Target: Self-protective colicin-like immunity, from Geobacteraceae

Target sequence: MELFEKLRAVALQQNLDNEFPSWLLAEVMTIADEPDLYEEKVHLIELLIDQIDNFDPYAGTGCFDTSVGAETIQSTIRRVLN

Starting nanobody, numbered sequentially along the chain: EVQLVESGGGLVQPGGSLRLSCAASRFISLSALQYWVRQAPGKGLEWVSEIFLSVGIIKYPDSVKGRFTISRDNAKNTLYLQMNSLRPEDTAVYYCAAFDLLLAIEDGDPNPDYRGQGTLVTVSS

Structure prediction before any mutation:
Amino acid sequence: MELFEKLRAVALQQNLDNEFPSWLLAEVMTIADEPDLYEEKVHLIELLIDQIDNFDPYAGTGCFDTSVGAETIQSTIRRVLN
Amino acid sequence: EVQLVESGGGLVQPGGSLRLSCAASRFISLSALQYWVRQAPGKGLEWVSEIFLSVGIIKYPDSVKGRFTISRDNAKNTLYLQMNSLRPEDTAVYYCAAFDLLLAIEDGDPNPDYRGQGTLVTVSS
Repeated sequence: MELFEKLRAVALQQNLDNEFPSWLLAEVMTIADEPDLYEEKVHLIELLIDQIDNFDPYAGTGCFDTSVGAETIQSTIRRVLN
Repeated sequence: EVQLVESGGGLVQPGGSLRLSCAASRFISLSALQYWVRQAPGKGLEWVSEIFLSVGIIKYPDSVKGRFTISRDNAKNTLYLQMNSLRPEDTAVYYCAAFDLLLAIEDGDPNPDYRGQGTLVTVSS
């Protein structure tokens, strides 16, 4: 499914380019590698993609912008998993 | 519930080689991050290798790059660390580890990070 391929691609790019943690990439791949299990969660997958795209390894250091930290992304992953 | 068991540690002279093995009691998911960490006497844990089969990524820190090679035999459910050109500063207890969210969910385990008991590598004359 194109949505899950987009999820895979954005997470991998952030892991390579923006210090996205490898353990968090493993959690994302748990979802992205099983699109049939999570296809009913499209809105959460779209949210997850947006959060990863806005990932900031320094989130929570005093900024009011749209930056997203690892804890927020992990929380969304847990919502996808149930 | 998954158990990781390291083997292959021992005493080796500087410049020597060792191959560490890590057998898993259950199949480790392809989506898992598998890795090796080490702990030198009186020091904290230091990451030394990782393999991420789902995306085909292998990473090493500069301290071991070019000397250590991580690999996996899926048929044997075994992770390996080939260590060449060993130095006295490589002396440590080596732990294999897996971060496997699917396995944790199946087991009802809140912590998806599994680590073995460790195997001692001593590099000394």

All structures and effects on binding described here are computational predictions, not measurements.

## Round 1: Position 102

Problem: After changing Leu102 to Thr in CDR3, does the binder attach to the target better than before?

Solution: No, it is predicted to attach about as well, and the starting design stays. Leu102 rests against target Thr30, which the smaller, more polar Thr only grazes. Elsewhere, binder Val55 picks up a contact with target Leu12. Close packing at position 102 appears to be dispensable.

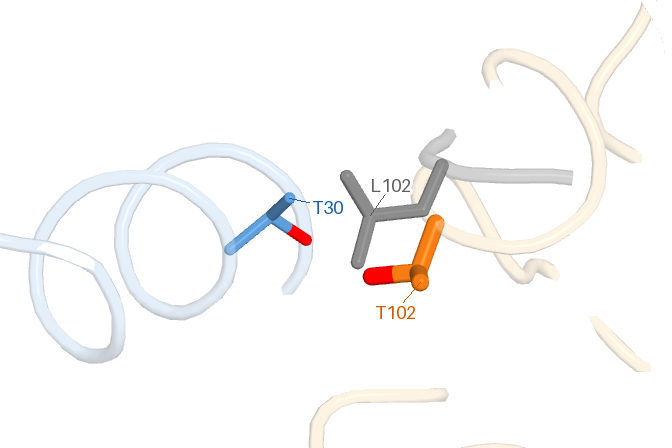
Leu102 to Thr beside target Thr30, with the old side chain in gray, the new one in orange and the target in blue. The close-ups each come from a single predicted structure, whose polar contacts are dashed; the text goes by what most predictions agree on, which may be fewer bonds.

## Round 2: Position 101

Problem: True or false: changing Leu101 to Asn in CDR3 would give a binder that outperforms the starting design.

Solution: False, it is predicted to underperform, so Leu stays. Leu101 lies against target Glu27, Thr30 and Leu81. The Asn variant cannot be placed reliably on the target, so its contacts are unknown. Asn is close to Leu in size, but its polar amide is probably a poor partner for target Leu81.

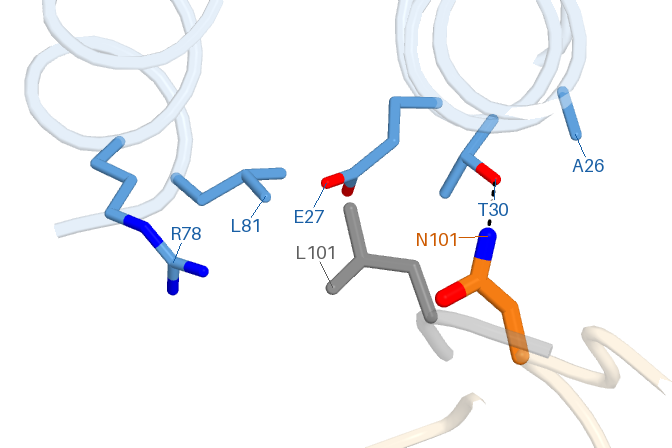
Leu101 to Asn, with target Glu27, Thr30, Arg78 and Leu81.

## Round 3: Position 99

Problem: Would changing Phe99 to Tyr in CDR3 make the binder better?

Solution: Probably, yes. Predicted binding is far better, and this becomes the best design so far. Phe99 sits against target Trp23 and Glu27. Tyr preserves that packing and adds a hydrogen bond to Glu27. The likely source of the gain is its hydroxyl, which can donate to a carboxylate while the ring stays against Trp23.

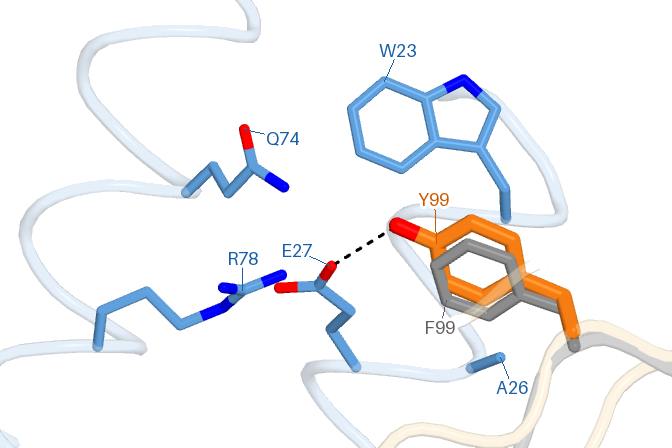
Phe99 to Tyr, with target Trp23, Ala26 and Glu27.

## Round 4: Position 33

Problem: Should the change of Leu33 to Lys in CDR1 be adopted or avoided?

Solution: Avoided, since predicted binding drops sharply. Leu33 nestles against target Ser22 and Trp23, whereas the Lys variant has no dependable modelled placement. A plausible reason is that Lys brings a charge into a snug spot where it would lose water without gaining a partner.

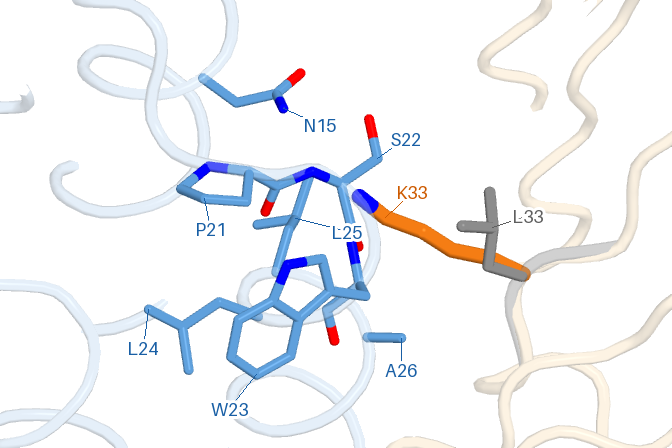
Leu33 to Lys, laid onto the earlier design's pose, with target Ser22, Trp23 and their neighbours.

## Round 5: Position 33

Problem: Does changing the binder's Leu33 to His do anything to binding at all?

Solution: Yes, it is predicted to weaken it greatly, and Leu is retained. The modelled complex is too uncertain to show what replaces Leu's contacts with target Ser22 and Trp23. His is mostly uncharged at neutral pH, so charge alone is unlikely to explain both losses here. The site seems to prefer the shape and nonpolar surface of Leu.

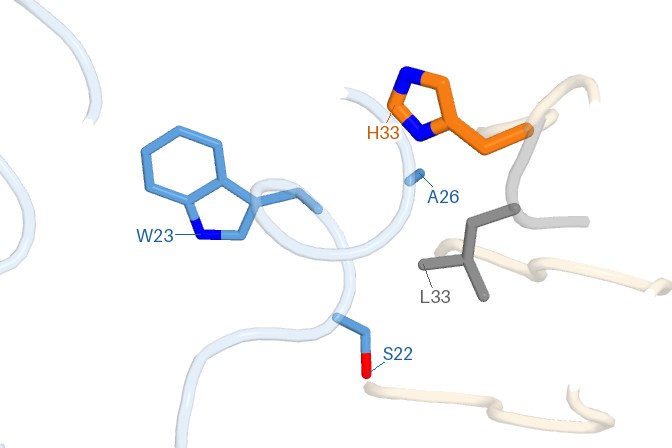
Leu33 to His, with target Ser22, Trp23 and Ala26.

## Round 6: Position 53

Problem: How would changing Leu53 to Pro in CDR2 affect the binder's engagement with the target?

Solution: It leaves predicted engagement about the same and is not carried forward. Neither residue touches the target consistently. Nearby, binder Ser54 gains a hydrogen bond to target Arg8 and binder Val55 meets target Leu12, while binder Leu102 leaves target Thr30. The loop seems to tolerate the stiffer backbone of Pro, but these shifts bring no net benefit.

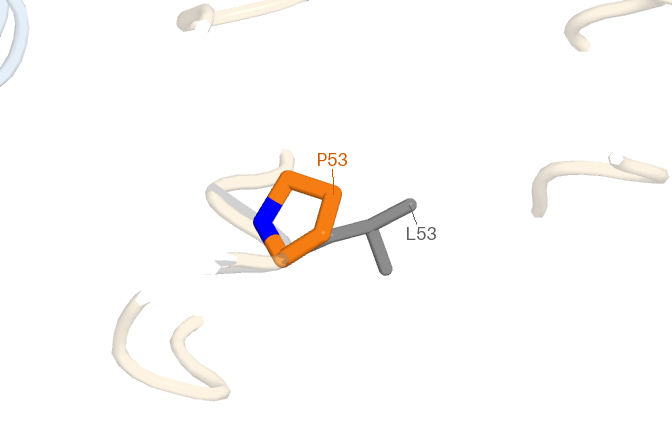
Leu53 to Pro, with no target residue close enough to be drawn.

## Round 7: Position 101

Problem: After changing its Leu101 to Ala, does the binder hold the target better than before?

Solution: No, it is expected to hold far less well, so Leu stays. Ala still touches target Glu27 but loses target Thr30 and Leu81. The hydrogen bond from binder Ser54 to target Asp33 also disappears. A lone methyl group probably leaves a gap, which may loosen the fit beyond CDR3.

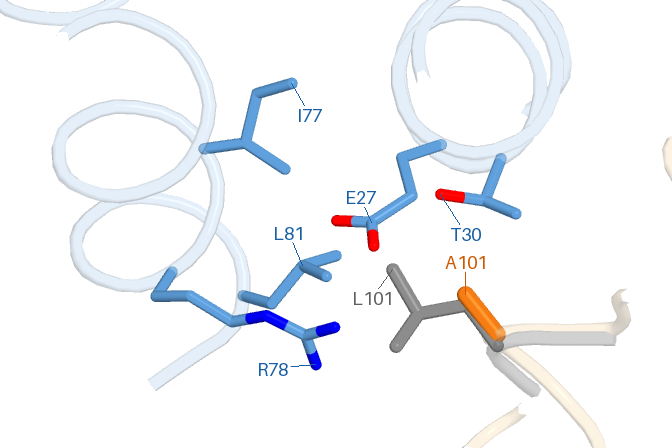
Leu101 to Ala, with target Glu27, Thr30 and Leu81.

## Round 8: Position 99

Problem: True or false: with its Tyr99 changed to Glu, the binder would outperform the best design so far.

Solution: False, it is predicted to fall far behind, and Tyr stays. Tyr99 lies against target Trp23 and hydrogen-bonds to target Glu27, but no trustworthy arrangement emerges for the variant. Glu removes the aromatic ring and would put a negative charge near that of Glu27, and either could account for the loss.

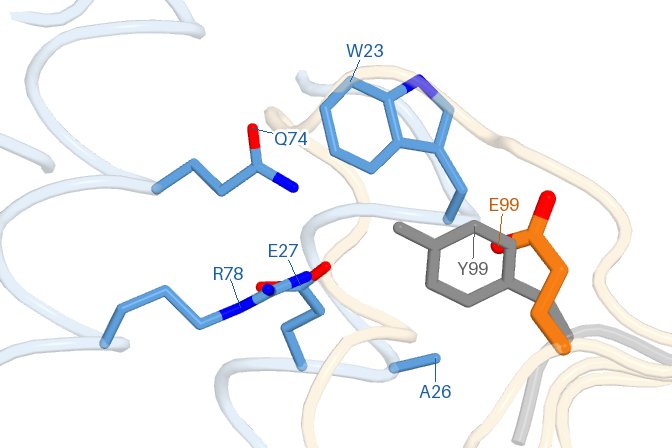
Tyr99 to Glu, laid onto the earlier design's pose, with target Trp23, Glu27 and Arg78.

## Round 9: Position 57

Problem: Is the binder likely to benefit from changing Ile57 to Leu in CDR2?

Solution: Probably, yes. Predicted binding improves, and Leu57 joins Tyr99 in the best design so far. Ile57 touches target Leu12. Leu instead reaches target Leu16, while binder Val55 takes up the contact with Leu12. Ile and Leu differ only in where they branch, so the gain plausibly comes from a shape that lets the loop cover more of this hydrophobic patch.

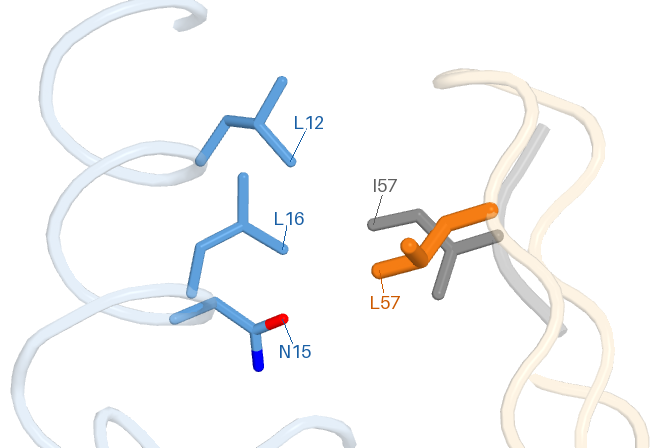
Ile57 to Leu, with target Leu12, Asn15 and Leu16.

## Round 10: Position 101

Problem: With Leu57 now in the binder, is changing its Leu101 to Ala something to pursue or to avoid?

Solution: Something to avoid, as computed binding again falls steeply. In this design Leu101 contacts target Glu27 and Leu81, and Ala keeps only Glu27. Both Ala variants lose touch with Leu81, which suggests that reaching this hydrophobic residue is an important part of the job.

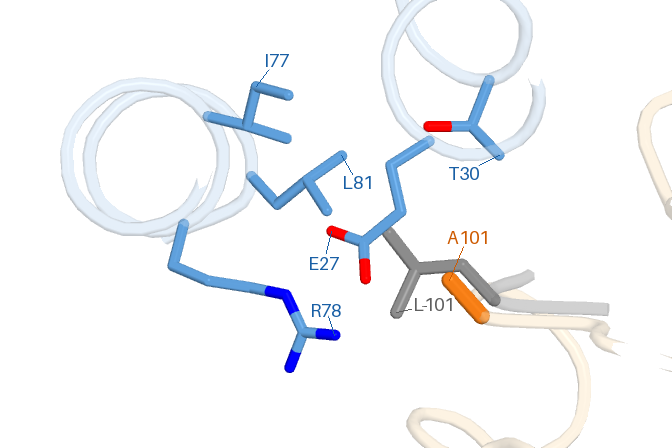
Leu101 to Ala, with target Glu27, Ile77, Arg78 and Leu81.

## Round 11: Position 105

Problem: Does changing Ile105 to Leu in CDR3 make any difference to binding?

Solution: Not really. It is predicted to be neutral, so Ile stays. Both side chains lean on target Leu81. The same swap helps at binder position 57, where it alters which target residues are covered, but here either shape seems to offer an equivalent nonpolar surface.

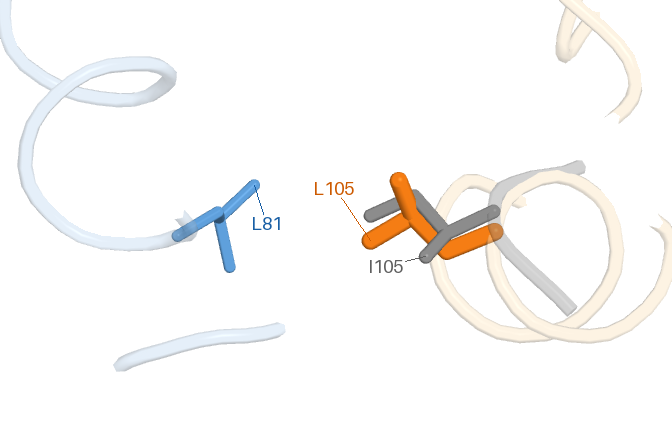
Ile105 to Leu, with target Leu81.

## Round 12: Position 99

Problem: How would changing the binder's Tyr99 to Ser alter its engagement with the target?

Solution: It greatly weakens predicted engagement, and Tyr is kept. The variant's position on the target is too uncertain for contacts to be read. Ser has a hydroxyl, as Tyr does, but that is apparently not enough. The ring is probably needed both to cover target Trp23 and to carry the hydroxyl out to target Glu27.

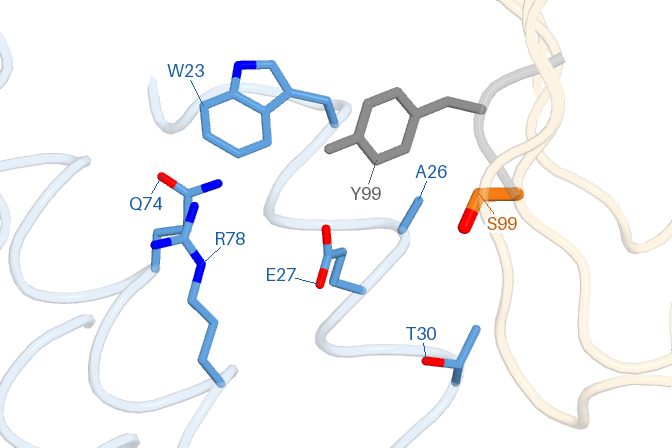
Tyr99 to Ser, with target Trp23, Ala26 and Glu27.

## Round 13: Position 102

Problem: Does the binder attach more firmly after changing its Leu102 to His?

Solution: No, modelled attachment is about as before, and the change is set aside. Where Leu sits against target Thr30, His only brushes that residue and target Glu34. Since Thr is tolerated too, position 102 looks like a peripheral site that contributes little, unlike its neighbour at 101.

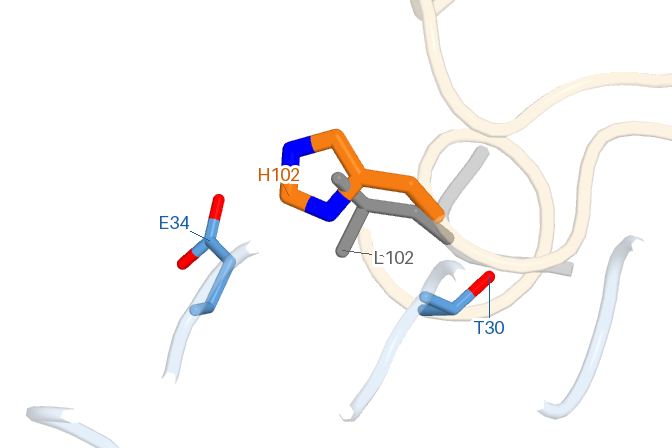
Leu102 to His, with target Thr30 and Glu34.

## Round 14: Position 101

Problem: True or false: changing the binder's Leu101 to Phe would beat the best design so far.

Solution: False, it is predicted to bind less well, so Leu remains. Phe keeps Leu's contacts with target Glu27 and Leu81 and adds target Thr30, Ile77 and Arg78. Binder Lys59 gains a hydrogen bond to the backbone of target Asn15, but binder Ser54 loses its bond to target Asp33. The bulky ring may shift how the whole binder sits, so touching more of the target need not mean fitting it better.

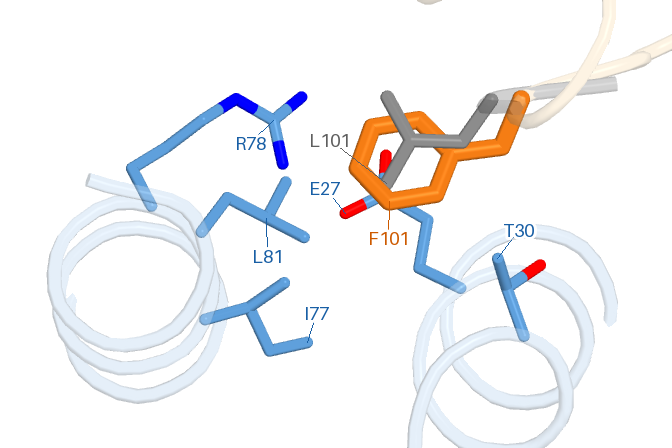
Leu101 to Phe, with target Glu27, Thr30, Ile77, Arg78 and Leu81.

## Round 15: Position 52

Problem: Would changing Phe52 to Ile in CDR2 give a stronger binder?

Solution: Probably, yes. The predicted gain is large, and Ile52 is carried forward with Leu57 and Tyr99. Phe52 touches target Leu25, Ala26 and Met29, and Ile keeps Leu25 and Ala26. Elsewhere, binder Leu101 gains target Arg78, while binder Leu57 and Ile105 lose target Leu16 and Leu81, respectively. These contacts do not readily explain the gain, though a more compact side chain may let the binder settle more comfortably against the helix.

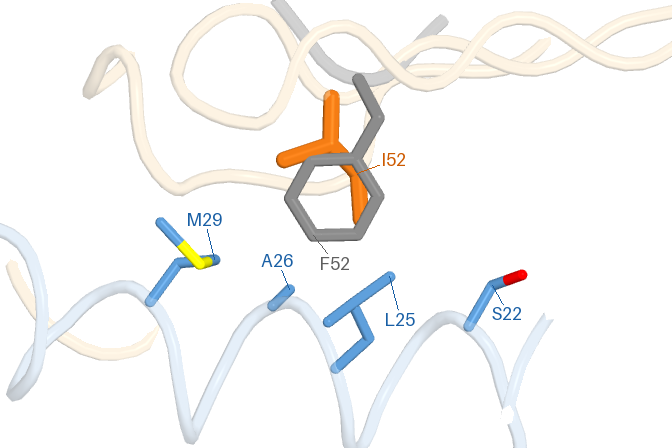
Phe52 to Ile, with target Ser22, Leu25, Ala26 and Met29.

## Round 16: Position 100

Problem: Should the change of Asp100 to Gly in CDR3 be taken up or avoided?

Solution: Avoided, because predicted binding drops. Neither residue makes a lasting contact with the target, but the adjacent binder Leu101 loses touch with target Arg78. The effect is presumably indirect: Gly allows more backbone freedom and may unsettle the loop that presents Tyr99 and Leu101.

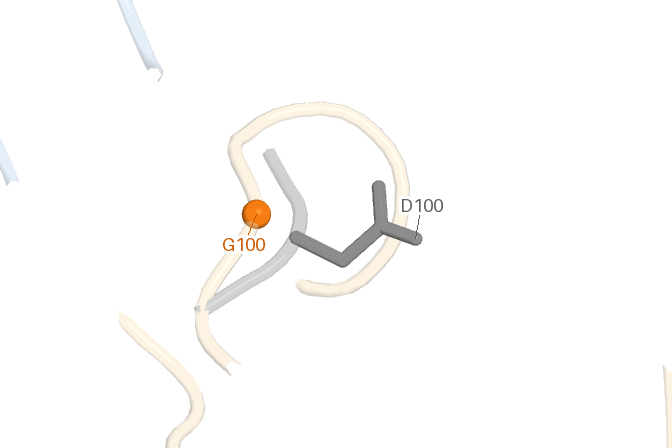
Asp100 to Gly, with no target residue near enough to be shown.

## Round 17: Position 33

Problem: Does changing the binder's Leu33 to Arg have any effect on binding?

Solution: Yes, predicted binding is much weaker, and Leu stays. Leu33 fits against target Ser22 and Trp23, while the Arg variant yields no reliable bound structure. As with Lys and His, a larger and more polar side chain seems ill suited to this spot.

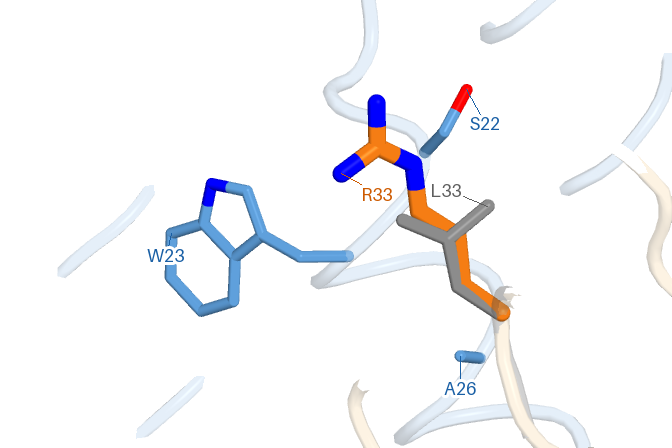
Leu33 to Arg, laid onto the earlier design's pose, with target Ser22, Trp23 and Ala26.

## The best design overall

The best design combines Phe52 to Ile, Ile57 to Leu and Phe99 to Tyr. It is predicted to bind far better than the starting design, and its interface is modelled with confidence.

Final sequence: EVQLVESGGGLVQPGGSLRLSCAASRFISLSALQYWVRQAPGKGLEWVSEIILSVGLIKYPDSVKGRFTISRDNAKNTLYLQMNSLRPEDTAVYYCAAYDLLLAIEDGDPNPDYRGQGTLVTVSS

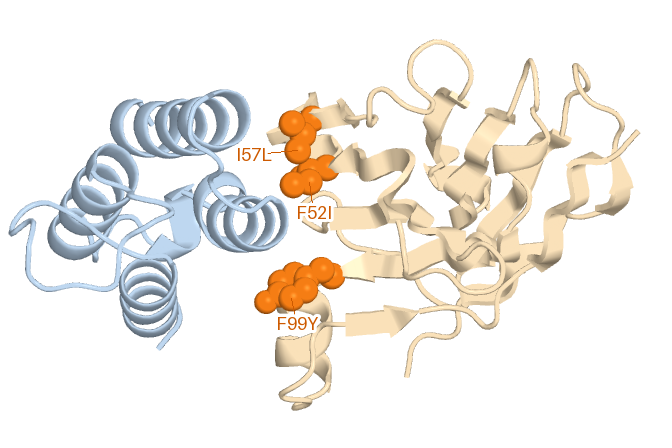
The whole final complex, with the target in pale blue, the binder in pale orange and the side chains that differ from the start as orange spheres.

## What this target wants from a binder

The predictions favor well-sized, largely nonpolar side chains along the target's helical surface from Ser22 to Asp33. At binder position 99 they favor Tyr, with its ring against target Trp23 and a hydrogen bond to target Glu27. They favor Leu at 33, against target Ser22 and Trp23, and Leu at 101, spanning target Glu27, Arg78 and Leu81. In CDR2 they prefer Ile to Phe at 52 and Leu to Ile at 57, although Leu57 has no steady target contact in the final model.

Modelled hydrogen bonds surround this core, linking binder Glu50 to target Ser22, binder Ser54 to target Arg8 and Asp33, and binder Lys59 to target Asn15. Binder Ser31 and Val55 add packing around target Met29. None of these binder residues is varied, so their importance is untested.

The predictions argue against Lys, His or Arg at binder position 33, against losing the ring at 99, against a much smaller, polar or bulkier residue at 101, and against Gly at 100. Positions 53, 102 and 105 accept the changes tried with little predicted effect.